User: How does this antibody Fv sit on its target, the X-box domain of Bacillus thuringiensis 1-phosphatidylinositol phosphodiesterase (PI-PLC)?

Target: NIPLARISIPGTHDSGTFKLQNPIKQVWGMTQEYDFRYQMDHGARIFDIRGRLTDDNTIVLHHGPLYLYVTLHEFINEAKQFLKDNPSETIIMSLKKEYEDMKGAEGSFSSTFEKNYFVDPIFLKTEGNIKLGDARGKIVLLKR

Starting design: VH: QVQLQESGPGLVKPSQTLSLTCSFSGFSLNNEVIRVGWIRQPSGKGLEWLAYIDHNDKKSYNPSLKSRLTISKDTSKNQVSLKITSVTAADTAVYFCARKSPNFLHYWGQGTLVTVSS VL: DIQMTQSTSSLSASVGDRVTITCRASQRIYGILAWYQQKPGKAVKLLIYYASILRSGVPSRFSGSGSGTDYTLTISSLQQEDFATYFCQQGNRYSSTFGQGTKLEIK

This is the structural model for those sequences.
């Protein structure tokens, strides 16, 4: 669970507050077809991303021991394209290590993410209380 | 250390079947993220993907060549093999074995030249 | 079926030059793109994957960028050992499509 006070989540303008957009459902059903953009186009903004470190310095998406045939890089690229097309929106990525490293992996899940993924300027680097204006056009990381 | 090495006949006559074997070490084909496959390069030309196979024996082939290609594996020997039927001079190339994981070819063999000639 | 086009087949440059090699996909490939280096008589070497991630051991003068259909490989200060042929590759999970290559030659 992720406290609402720690993130800015897109919602309706009329309420002055933000509501979670189906934060948990259906992310795990998106497998071989890379259906992340479809979900973003249909209102999903919070994605529960679970990965495994490979022996070639990449993170691949898993559900327990099952490889989902999609990579973290592919998810991030879908989010980047969505945010380019919709610059007022925000994507929230909850990231967790799900499965043991492939034999031969040289770093850690955390250090690989920092080195190869979090360096992308699409990620919001602001620490502390995050305001919607700071998060527009960005991916907000919720690292677990 | 991951290594791949191709072996093949060197010379094949037209209309015959070309058989290639890739022997690899430093990993086993027992991980769903990894595929092993074949890429070729005619002299002075670009790279053309031929086929991949994974540990579950799932296979993919270049559609333009699919009717002539068969990829197979022997997991106990750490080998992947390719057959190309009905070869012509257009099949003369250097043939590379490579490991794909998951989208790109991080490890390549040195390549083996196969010439199709009478 | 996705086609990868490297419009420049040959490019001449001098040591120390900044060199840019381009690659265009026939449709959006979402950054699922790699760059390879091939020298005569040598194994093909992966330089950059997912458009911008530098493979371990590759010199920092190499960088990659691009999105959608247009991608570039940049060498910021060309060295003698960088004269080679460079291929881009679209990498979906079941197939690979290569550009025709760009040969980088000594001017």
């Amino acid at each position: 669970n992720i406290p609402l006070a720690r993130i800015s989540i897109p919602g309706t303008h009329d309420s002055g507050t933000f509501k979670l957009q189906n934060p948990i459902k259906q992310v795990w059903g998106m497998t071989q077809e890379y259906d992340f953009r479809y979900q973003m186009d249909h209102g999903a903004r919070i994605f529960d991303i679970r990965g495994r470190l490979t022996d070639d310095n990449t993170i691949v998406l898993h559900h327990g021991p099952l490889y989902l045939y999609v990579t973290l890089h592919e998810f991030i690229n879908e989010a980047k394209q969505f945010l380019k097309d919709n610059p007022s929106e925000t994507i929230i990525m909850s990231l967790k290590k799900e499965y043991e490293d492939m034999k031969g992996a040289e770093g850690s899940f955390s250090s690989t993410f920092e080195k190869n993924y979090f360096v992308d300027p699409i990620f919001l680097k602001t620490e502390g209380n995050i305001k919607l204006g700071d998060a527009r056009g960005k991916i907000v990381l919720l690292k677990r | 250390q991951v290594q791949l090495q191709e072996s093949g006949p060197g010379l094949v006559k037209p209309s015959q079947t070309l058989s290639l074997t890739c022997s690899f070490s430093g990993f086993s084909l027992n991980n769903e993220v990894i595929r092993v496959g074949w890429i070729r390069q005619p002299s002075g030309k670009g790279l053309e993907w031929l086929a991949y196979i994974d540990h579950n024996d799932k296979k993919s082939y270049n559609p333009s060549l699919k009717s002539r290609l068969t990829i197979s594996k022997d997991t106990s020997k750490n080998q992947v093999s390719l057959k190309i039927t009905s070869v012509t001079a257009a099949d003369t190339a250097v043939y590379f074995c490579a490991r794909k994981s998951p989208n790109f070819l991080h490890y390549w063999g040195q390549g083996t030249l196969v010439t199709v000639s009478s | 079926d996705i086609q990868m086009t490297q419009s420049t087949s040959s490019l001449s440059a001098s040591v120390g030059d900044r060199v840019t090699i381009t690659c265009r996909a026939s449709q959006r490939i979402y950054g699922i793109l790699a760059w390879y280096q091939q020298k005569p008589g040598k194994a093909v070497k992966l330089l950059i994957y997912y458009a911008s991630i530098l493979r371990s051991g590759v010199p920092s003068r190499f960088s990659g960028s691009g999105s959608g259909t247009d991608y570039t490989l940049t060498i910021s200060s060309l060295q003698q050992e960088d004269f080679a042929t460079y291929f881009c590759q679209q990498g979906n999970r079941y197939s690979s499509t290569f550009g025709q290559g760009t040969k980088l030659e000594i001017k």

Reply: All structures and outcomes here are computed, not measured, so real binding may differ. H: and L: mark the antibody's heavy and light chains, and unprefixed residues are the target's. Numbering is sequential along each chain.

CDR-H1 rests against Val60, Tyr67 and Met102. In CDR-H3, H:Arg99 forms a salt bridge with Asp55 and H:Ser101 hydrogen-bonds to Asp56. CDR-L1 and CDR-L2 meet the helix carrying His73 and Glu74, while CDR-L3 reaches Tyr69.

User: In the model, does L:p.Arg93Leu tighten or loosen the complex?

Reply: Neither; predicted binding is about the same. In CDR-L3, leucine still leans on Tyr69 but cannot make arginine's hydrogen bond to its backbone. That bond may be dispensable, or offset by new contacts such as L:Tyr94 against Tyr69. The starting design remains the parent, the best so far.

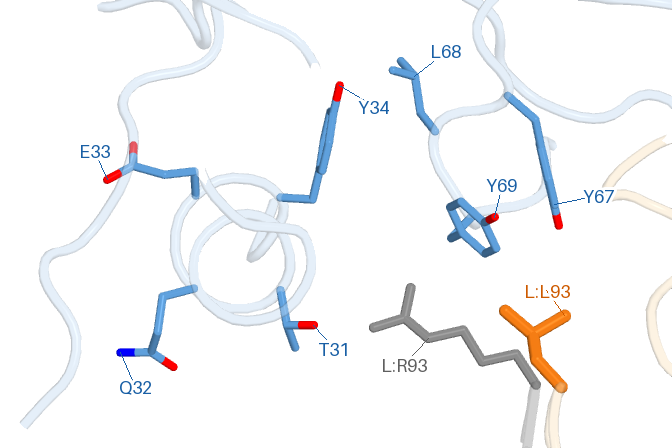
L:p.Arg93Leu is shown with the old side chain gray, the new one orange, and target residues including Tyr67 and Tyr69 blue. In every panel, a dashed line is a polar contact in that particular model; a bond that most other predictions lack is treated as absent in the text.

User: Do H:p.Ile34Thr and L:p.Arg93Tyr make it bind better?

Reply: Yes, predicted binding goes up. The pose shifts, and L:Tyr93 lies against both Tyr67 and Tyr69, plausibly because a ring suits this aromatic loop. In CDR-H1, the smaller threonine only grazes Met102. Neither mutation can be credited alone, and both pass into the new parent.

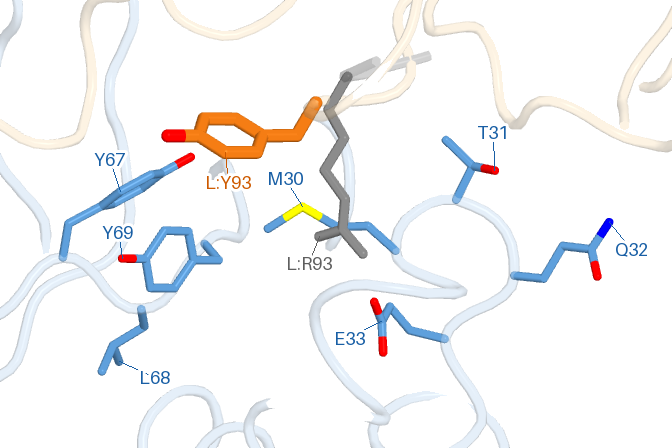
L:p.Arg93Tyr is shown with Tyr67, Leu68 and Tyr69.

User: Judge the candidate with H:p.Thr34Ile, H:p.Asn103Asp and L:p.Ile32Tyr: does binding drop?

Reply: No, it is predicted to climb. In another shifted pose, H:Ile34 regains Met102, and L:Tyr32 in CDR-L1 rests on His73, whereas isoleucine lay against Glu74. H:103 in CDR-H3 only brushes Thr71 before and after. Fuller packing may explain the gain, and all three mutations carry forward.

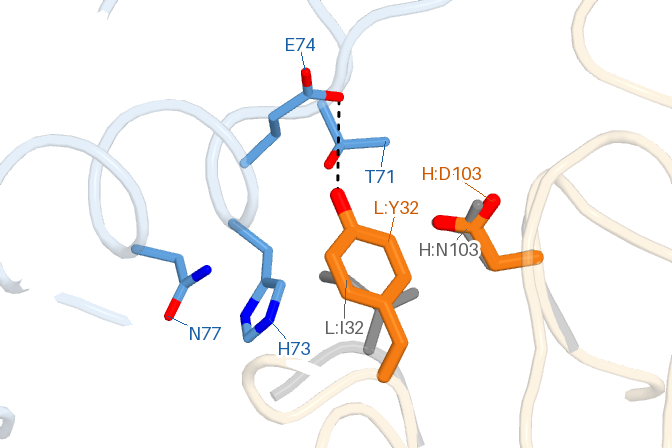
L:p.Ile32Tyr and H:p.Asn103Asp appear with Thr71, His73 and Glu74.

User: Is combining H:p.Lys58Ile, H:p.Ser101Tyr and L:p.Ile53Trp neutral for binding?

Reply: No, it is predicted to be highly detrimental, and the antibody cannot be placed reliably. In the parent, which stays, H:Ser101 hydrogen-bonds to Asp56, L:Ile53 touches Asn116, and H:Lys58 in CDR-H2 skims Tyr69. The large rings may not fit, but the cause is unresolved.

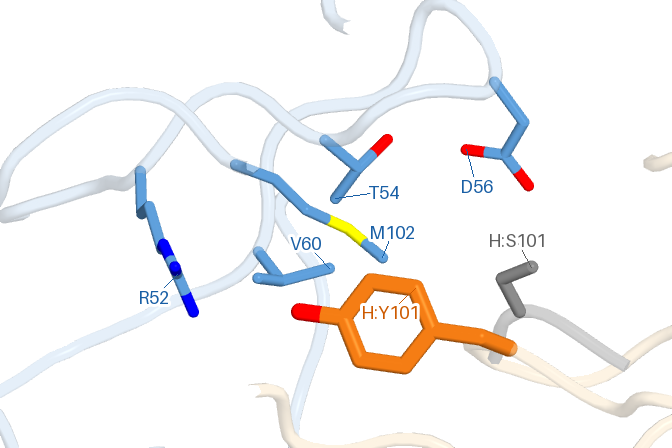
H:p.Ser101Tyr is shown with Thr54, Asp56 and Val60.

User: What happens to affinity with H:p.Asn31Val, H:p.Glu32Trp and H:p.Asp54Phe?

Reply: Predicted affinity falls sharply, and no dependable pose emerges. The parent's H:Glu32 lies along Tyr67 and Tyr69, while H:Asn31 hardly reaches Arg52 and Met102, and H:Asp54 grazes Tyr69. Making these polar CDR-H1 and CDR-H2 positions hydrophobic together seems unsuitable, despite the nearby target rings. The candidate is dropped.

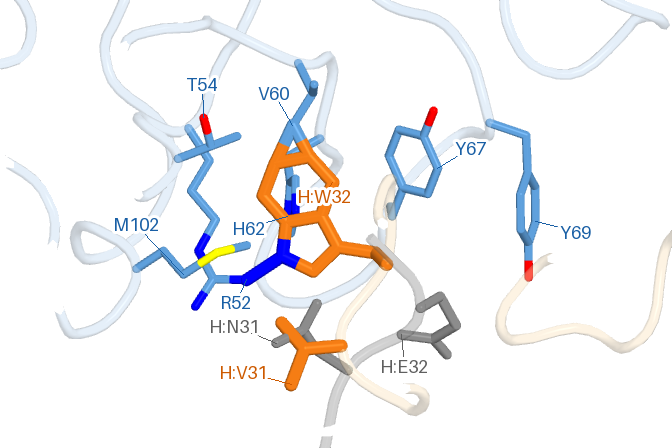
H:p.Glu32Trp and H:p.Asn31Val appear with Arg52, Tyr67, Tyr69 and Met102.

User: Does L:p.Ile53Asn tighten or loosen the complex?

Reply: It loosens the modelled complex. This CDR-L2 residue touches Asn116 either way, but L:Tyr49 loses its hydrogen bond to the Asp56 backbone and L:Tyr93 leaves Tyr67. Nonpolar isoleucine may seat the light chain better than an amide does, and it stays.

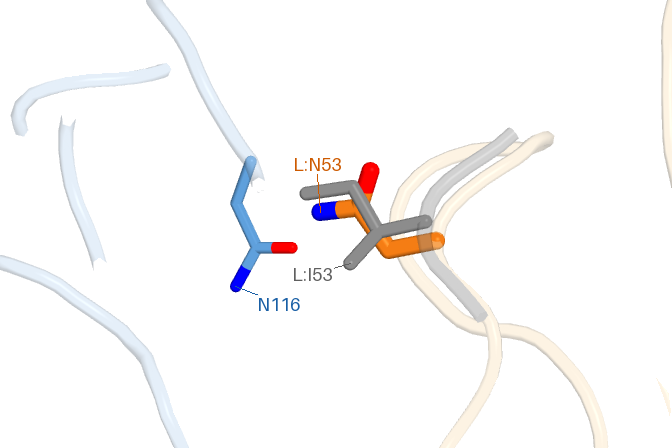
L:p.Ile53Asn is shown with Asn116.

User: Do L:p.Tyr49Gln and L:p.Tyr93Ile improve binding?

Reply: No, this candidate is predicted to bind worse. At framework position L:49, glutamine keeps the hydrogen bond to the backbone of Asp56 but not Asn57. L:Ile93 keeps Tyr69 but loses Tyr67, and the H:Ser101 bond to Asp56 also goes. The reach of either tyrosine may matter, and both are retained.

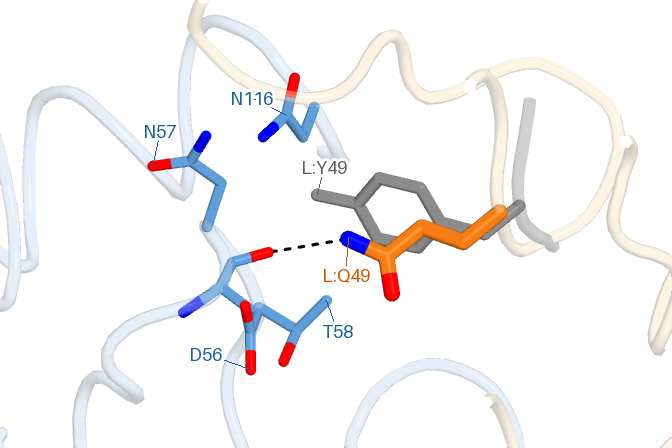
L:p.Tyr49Gln appears with Asp56, Asn57 and Thr58.

User: Judge L:p.Tyr30Arg, L:p.Tyr32Ile and L:p.Tyr93Arg together: does binding drop?

Reply: Yes, it drops in the prediction. L:Arg30 and L:Arg93 form salt bridges with Glu78 and Glu74 respectively, but the ring packing against His73, Tyr67 and Tyr69 disappears. H:Asp103 also comes near the like-charged Glu74. The new charge pairs apparently fail to compensate, so the parent stands.

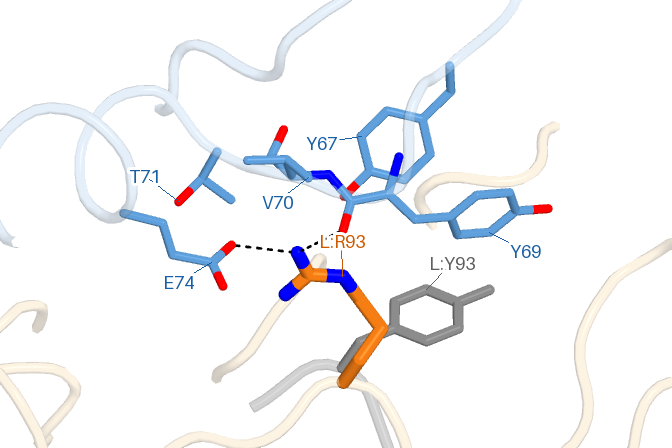
L:p.Tyr93Arg is shown with Tyr67, Tyr69 and Glu74.

User: Is L:p.Tyr30Arg alone neutral?

Reply: Yes, it is predicted to be about neutral. This CDR-L1 residue keeps its backbone hydrogen bond to His73 and trades packing against Asn77 and Gln81 for a backbone bond to Asn77 and a salt bridge with Glu78. The parent is unchanged, and the previous loss more likely involves L:32 or L:93.

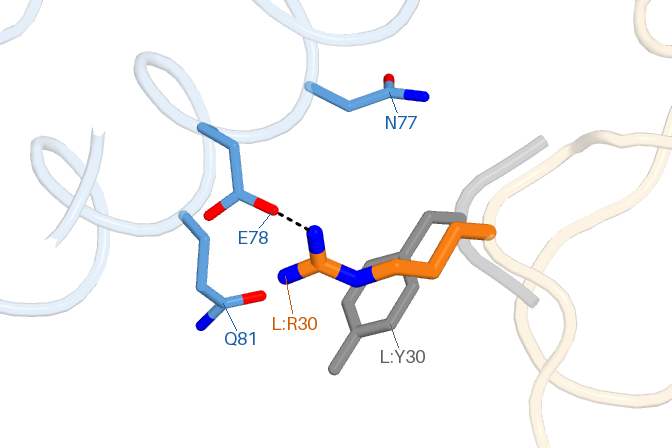
L:p.Tyr30Arg appears with Asn77, Glu78 and Gln81.

User: What happens to affinity with H:p.Glu32Phe, H:p.His106Lys and L:p.Tyr30Gln?

Reply: Computed affinity falls. H:Phe32 adds contact with Leu66, and H:Lys106 in CDR-H3 bonds to the Asp55 backbone. However, L:Gln30 lacks tyrosine's packing along the helix, H:Val33 leaves Val60, and H:Arg99 loses a salt bridge with Asp56. Those losses may outweigh the additions, and nothing carries forward.

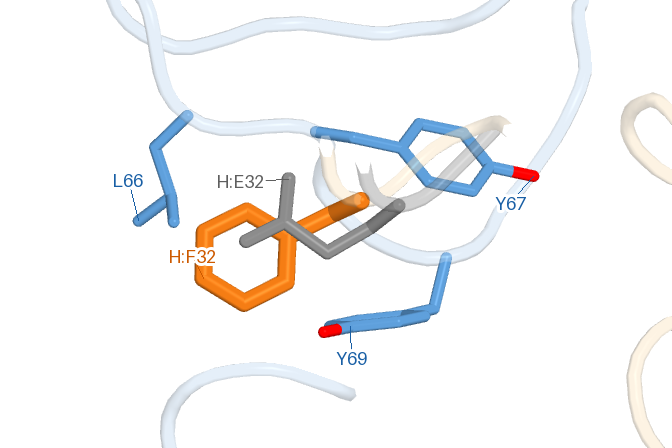
H:p.Glu32Phe is shown with Leu66, Tyr67 and Tyr69.

User: Do H:p.Asp103His and L:p.Tyr93Arg tighten or loosen the complex?

Reply: They loosen the modelled complex greatly. Histidine settles against Thr71 and Glu74, while arginine hydrogen-bonds to Tyr67 and the Tyr69 backbone and pairs with Glu74. Elsewhere H:Pro102 leaves Val60 and L:Tyr30 loses its bond to His73. These contacts do not readily explain so large a fall. The parent stays.

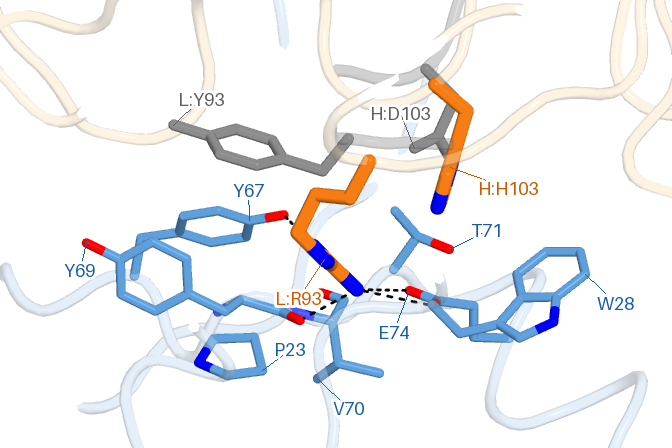
L:p.Tyr93Arg and H:p.Asp103His appear with Tyr67, Tyr69, Thr71 and Glu74.

User: Does it bind better with H:p.Lys58Glu, L:p.Gly31Asp and L:p.Tyr32Ile?

Reply: No, predicted binding is far worse. H:Glu58 finds no stable contact, L:Ile32 gives up His73, and L:Asp31 only skims His73 and Asn77. Adding a carboxylate near a helix bearing Glu74 and Glu78 may compound the loss of the ring. The candidate is set aside.

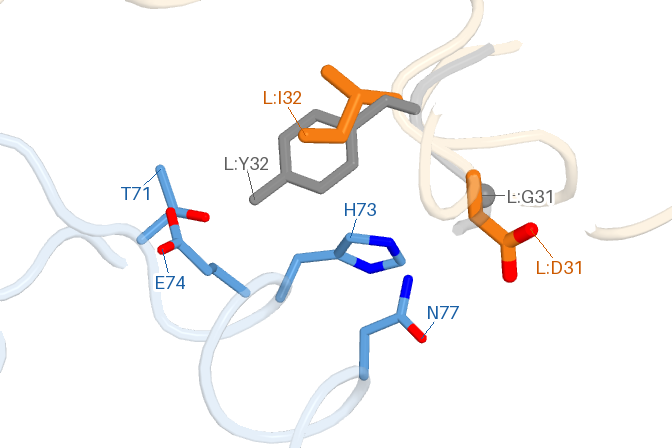
L:p.Tyr32Ile and L:p.Gly31Asp are shown with His73, Glu74 and Asn77.

User: Judge L:p.Tyr32Ile by itself: does binding drop?

Reply: Yes, modelled binding drops. Isoleucine still touches His73 here, but L:Tyr30 loses Gln81 and H:Ile34 loses Met102. This isolates a preference for tyrosine, perhaps because a flat ring meets histidine better than a branched chain does. L:Tyr32 stays.

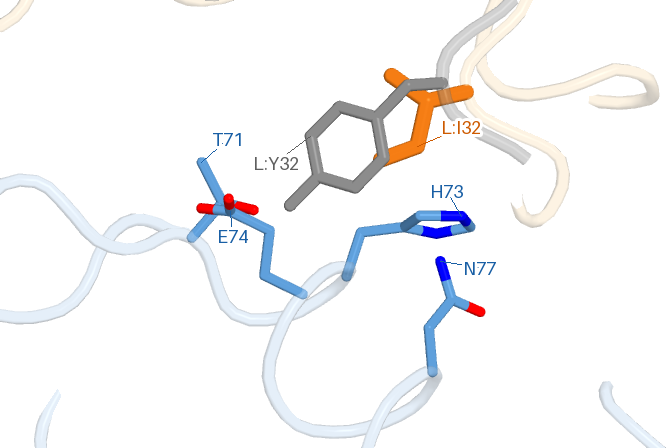
L:p.Tyr32Ile appears with Thr71, His73 and Glu74.

User: Is H:p.Val33Ser a neutral change?

Reply: No, it is predicted to be detrimental. In CDR-H1, valine spans Val60 and Tyr67, whereas serine reaches only Tyr67. H:Glu32 and L:Tyr93 also lose their packing against Tyr67. A small polar side chain probably covers this hydrophobic patch poorly, and valine is kept.

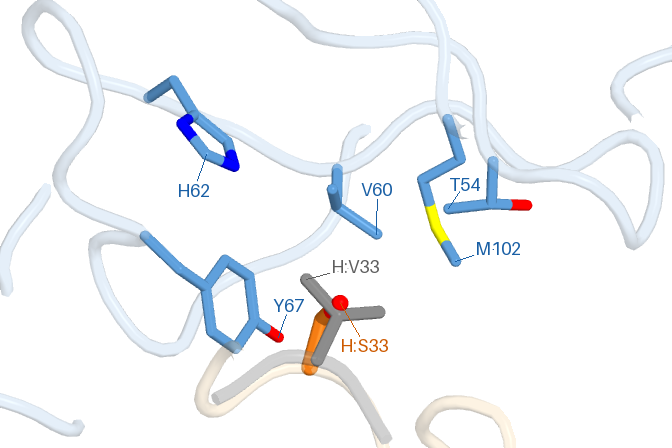
H:p.Val33Ser is shown with Val60, Tyr67 and Met102.

User: What happens to affinity when L:p.Tyr50Gln is introduced?

Reply: Predicted affinity rises. In CDR-L2, glutamine stays against His73, adds a backbone hydrogen bond to it, and hydrogen-bonds to Tyr117. Its flexible amide seems to suit these polar partners. L:Tyr30 loses its bond to His73, but H:Val33 gains Met102 and H:Pro102 gains Thr58 and Thr71. This candidate becomes the parent.

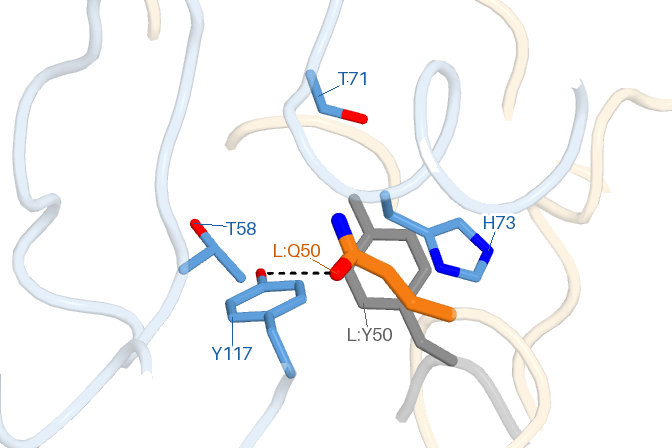
L:p.Tyr50Gln appears with His73 and Tyr117.

User: Do H:p.Asn31Val, L:p.Tyr30Asn and L:p.Gln50Phe tighten or loosen the complex?

Reply: They loosen it markedly in the model. L:Phe50 touches Thr58, Thr71 and His73 but lacks glutamine's hydrogen bonds. L:Asn30 exchanges the current parent's contacts with Asp35, Glu74 and Glu78 for bonds to His73, Asn77 and Gln81, while H:31 remains peripheral. Either light-chain mutation could be costly, and the parent stands.

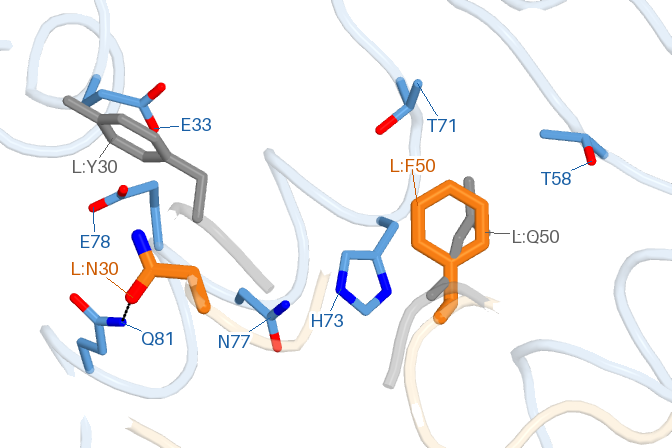
L:p.Tyr30Asn and L:p.Gln50Phe are shown with Thr58, His73, Asn77 and Gln81.

User: Do L:p.Tyr30Asn, L:p.Gly31Met and L:p.Gln50Phe improve binding?

Reply: No, binding is expected to be far worse. The pose shifts, L:Asn30 sits against Asn77, and L:Met31 loses glycine's backbone bond to His73. L:Phe50 touches His73 without bonding to it or Tyr117. Disruption of this polar network is a plausible cause, and none of the mutations is kept.

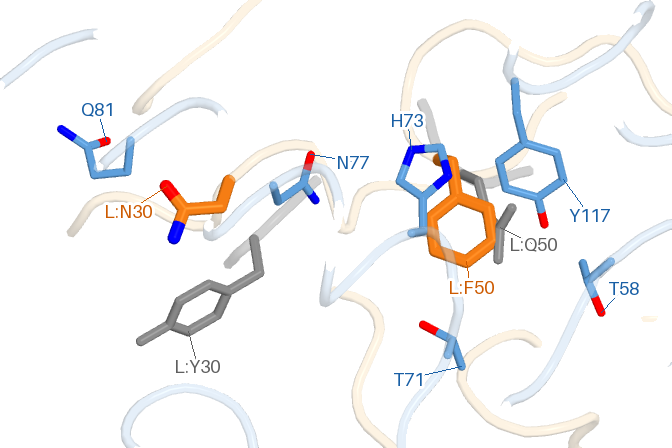
L:p.Tyr30Asn and L:p.Gln50Phe appear with His73, Asn77 and Tyr117, with the old binder laid onto the new pose.

User: Judge H:p.Glu32Phe, H:p.Ser101His and L:p.Tyr30Leu: does binding drop?

Reply: Yes, predicted binding drops steeply, leaving no trustworthy pose. The mutations replace the hydroxyl-bearing residues that bond to Asp56 and Asp35, along with the glutamate beside Tyr67 and Tyr69. Crowding at H:101 would also fit the earlier tyrosine result, but neither candidate isolates it. The parent stays.

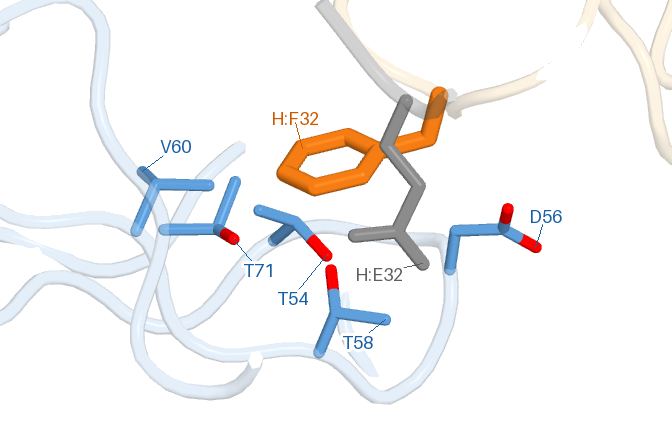
H:p.Glu32Phe is shown with Asp56, Thr58 and Val60, with the old binder laid onto the new pose.

User: Which design is best overall?

Reply: It carries H:p.Asn103Asp, L:p.Ile32Tyr, L:p.Tyr50Gln and L:p.Arg93Tyr. It is predicted to bind far better than the start, with a confidently modelled interface.

Final design: VH: QVQLQESGPGLVKPSQTLSLTCSFSGFSLNNEVIRVGWIRQPSGKGLEWLAYIDHNDKKSYNPSLKSRLTISKDTSKNQVSLKITSVTAADTAVYFCARKSPDFLHYWGQGTLVTVSS VL: DIQMTQSTSSLSASVGDRVTITCRASQRIYGYLAWYQQKPGKAVKLLIYQASILRSGVPSRFSGSGSGTDYTLTISSLQQEDFATYFCQQGNYYSSTFGQGTKLEIK

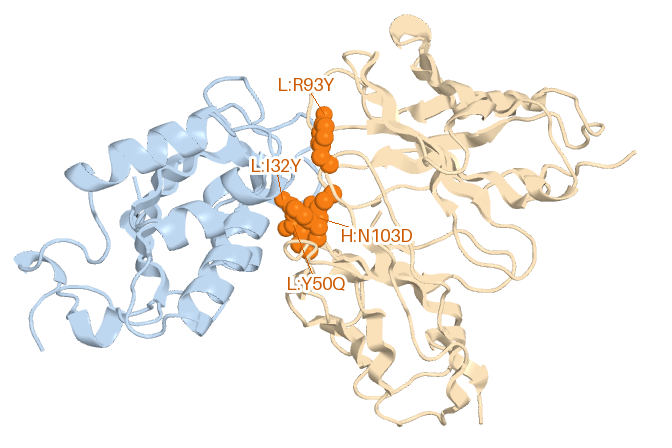
The whole final complex shows the target pale blue, the binder pale orange, and side chains that differ from the start as orange spheres.

User: What does this target want from a binder?

Reply: Around His73, the predictions favor tyrosine at L:32, which in the final design also hydrogen-bonds to Thr71 and Glu74, and glutamine at L:50, reaching Tyr117. They favor branched nonpolar side chains at H:33, over Val60, and L:53, beside Asn116. Single mutations support each of these choices.

Combined mutations suggest keeping tyrosines at L:93, against Tyr69, and L:49, beside Asn57, with glycine at L:31. The acidic Asp55 and Asp56 loop is met by the positive H:Arg99 and the small hydrogen-bonding H:Ser101. L:30 accepts tyrosine or arginine, at least while L:50 is tyrosine.

The predictions disfavor candidates that put bulky rings at H:32 or H:101, place phenylalanine at L:50, or return L:93 to arginine, though each of these comes with other mutations. Extra salt bridges or hydrogen bonds do not ensure tighter predicted binding, particularly when existing packing is lost.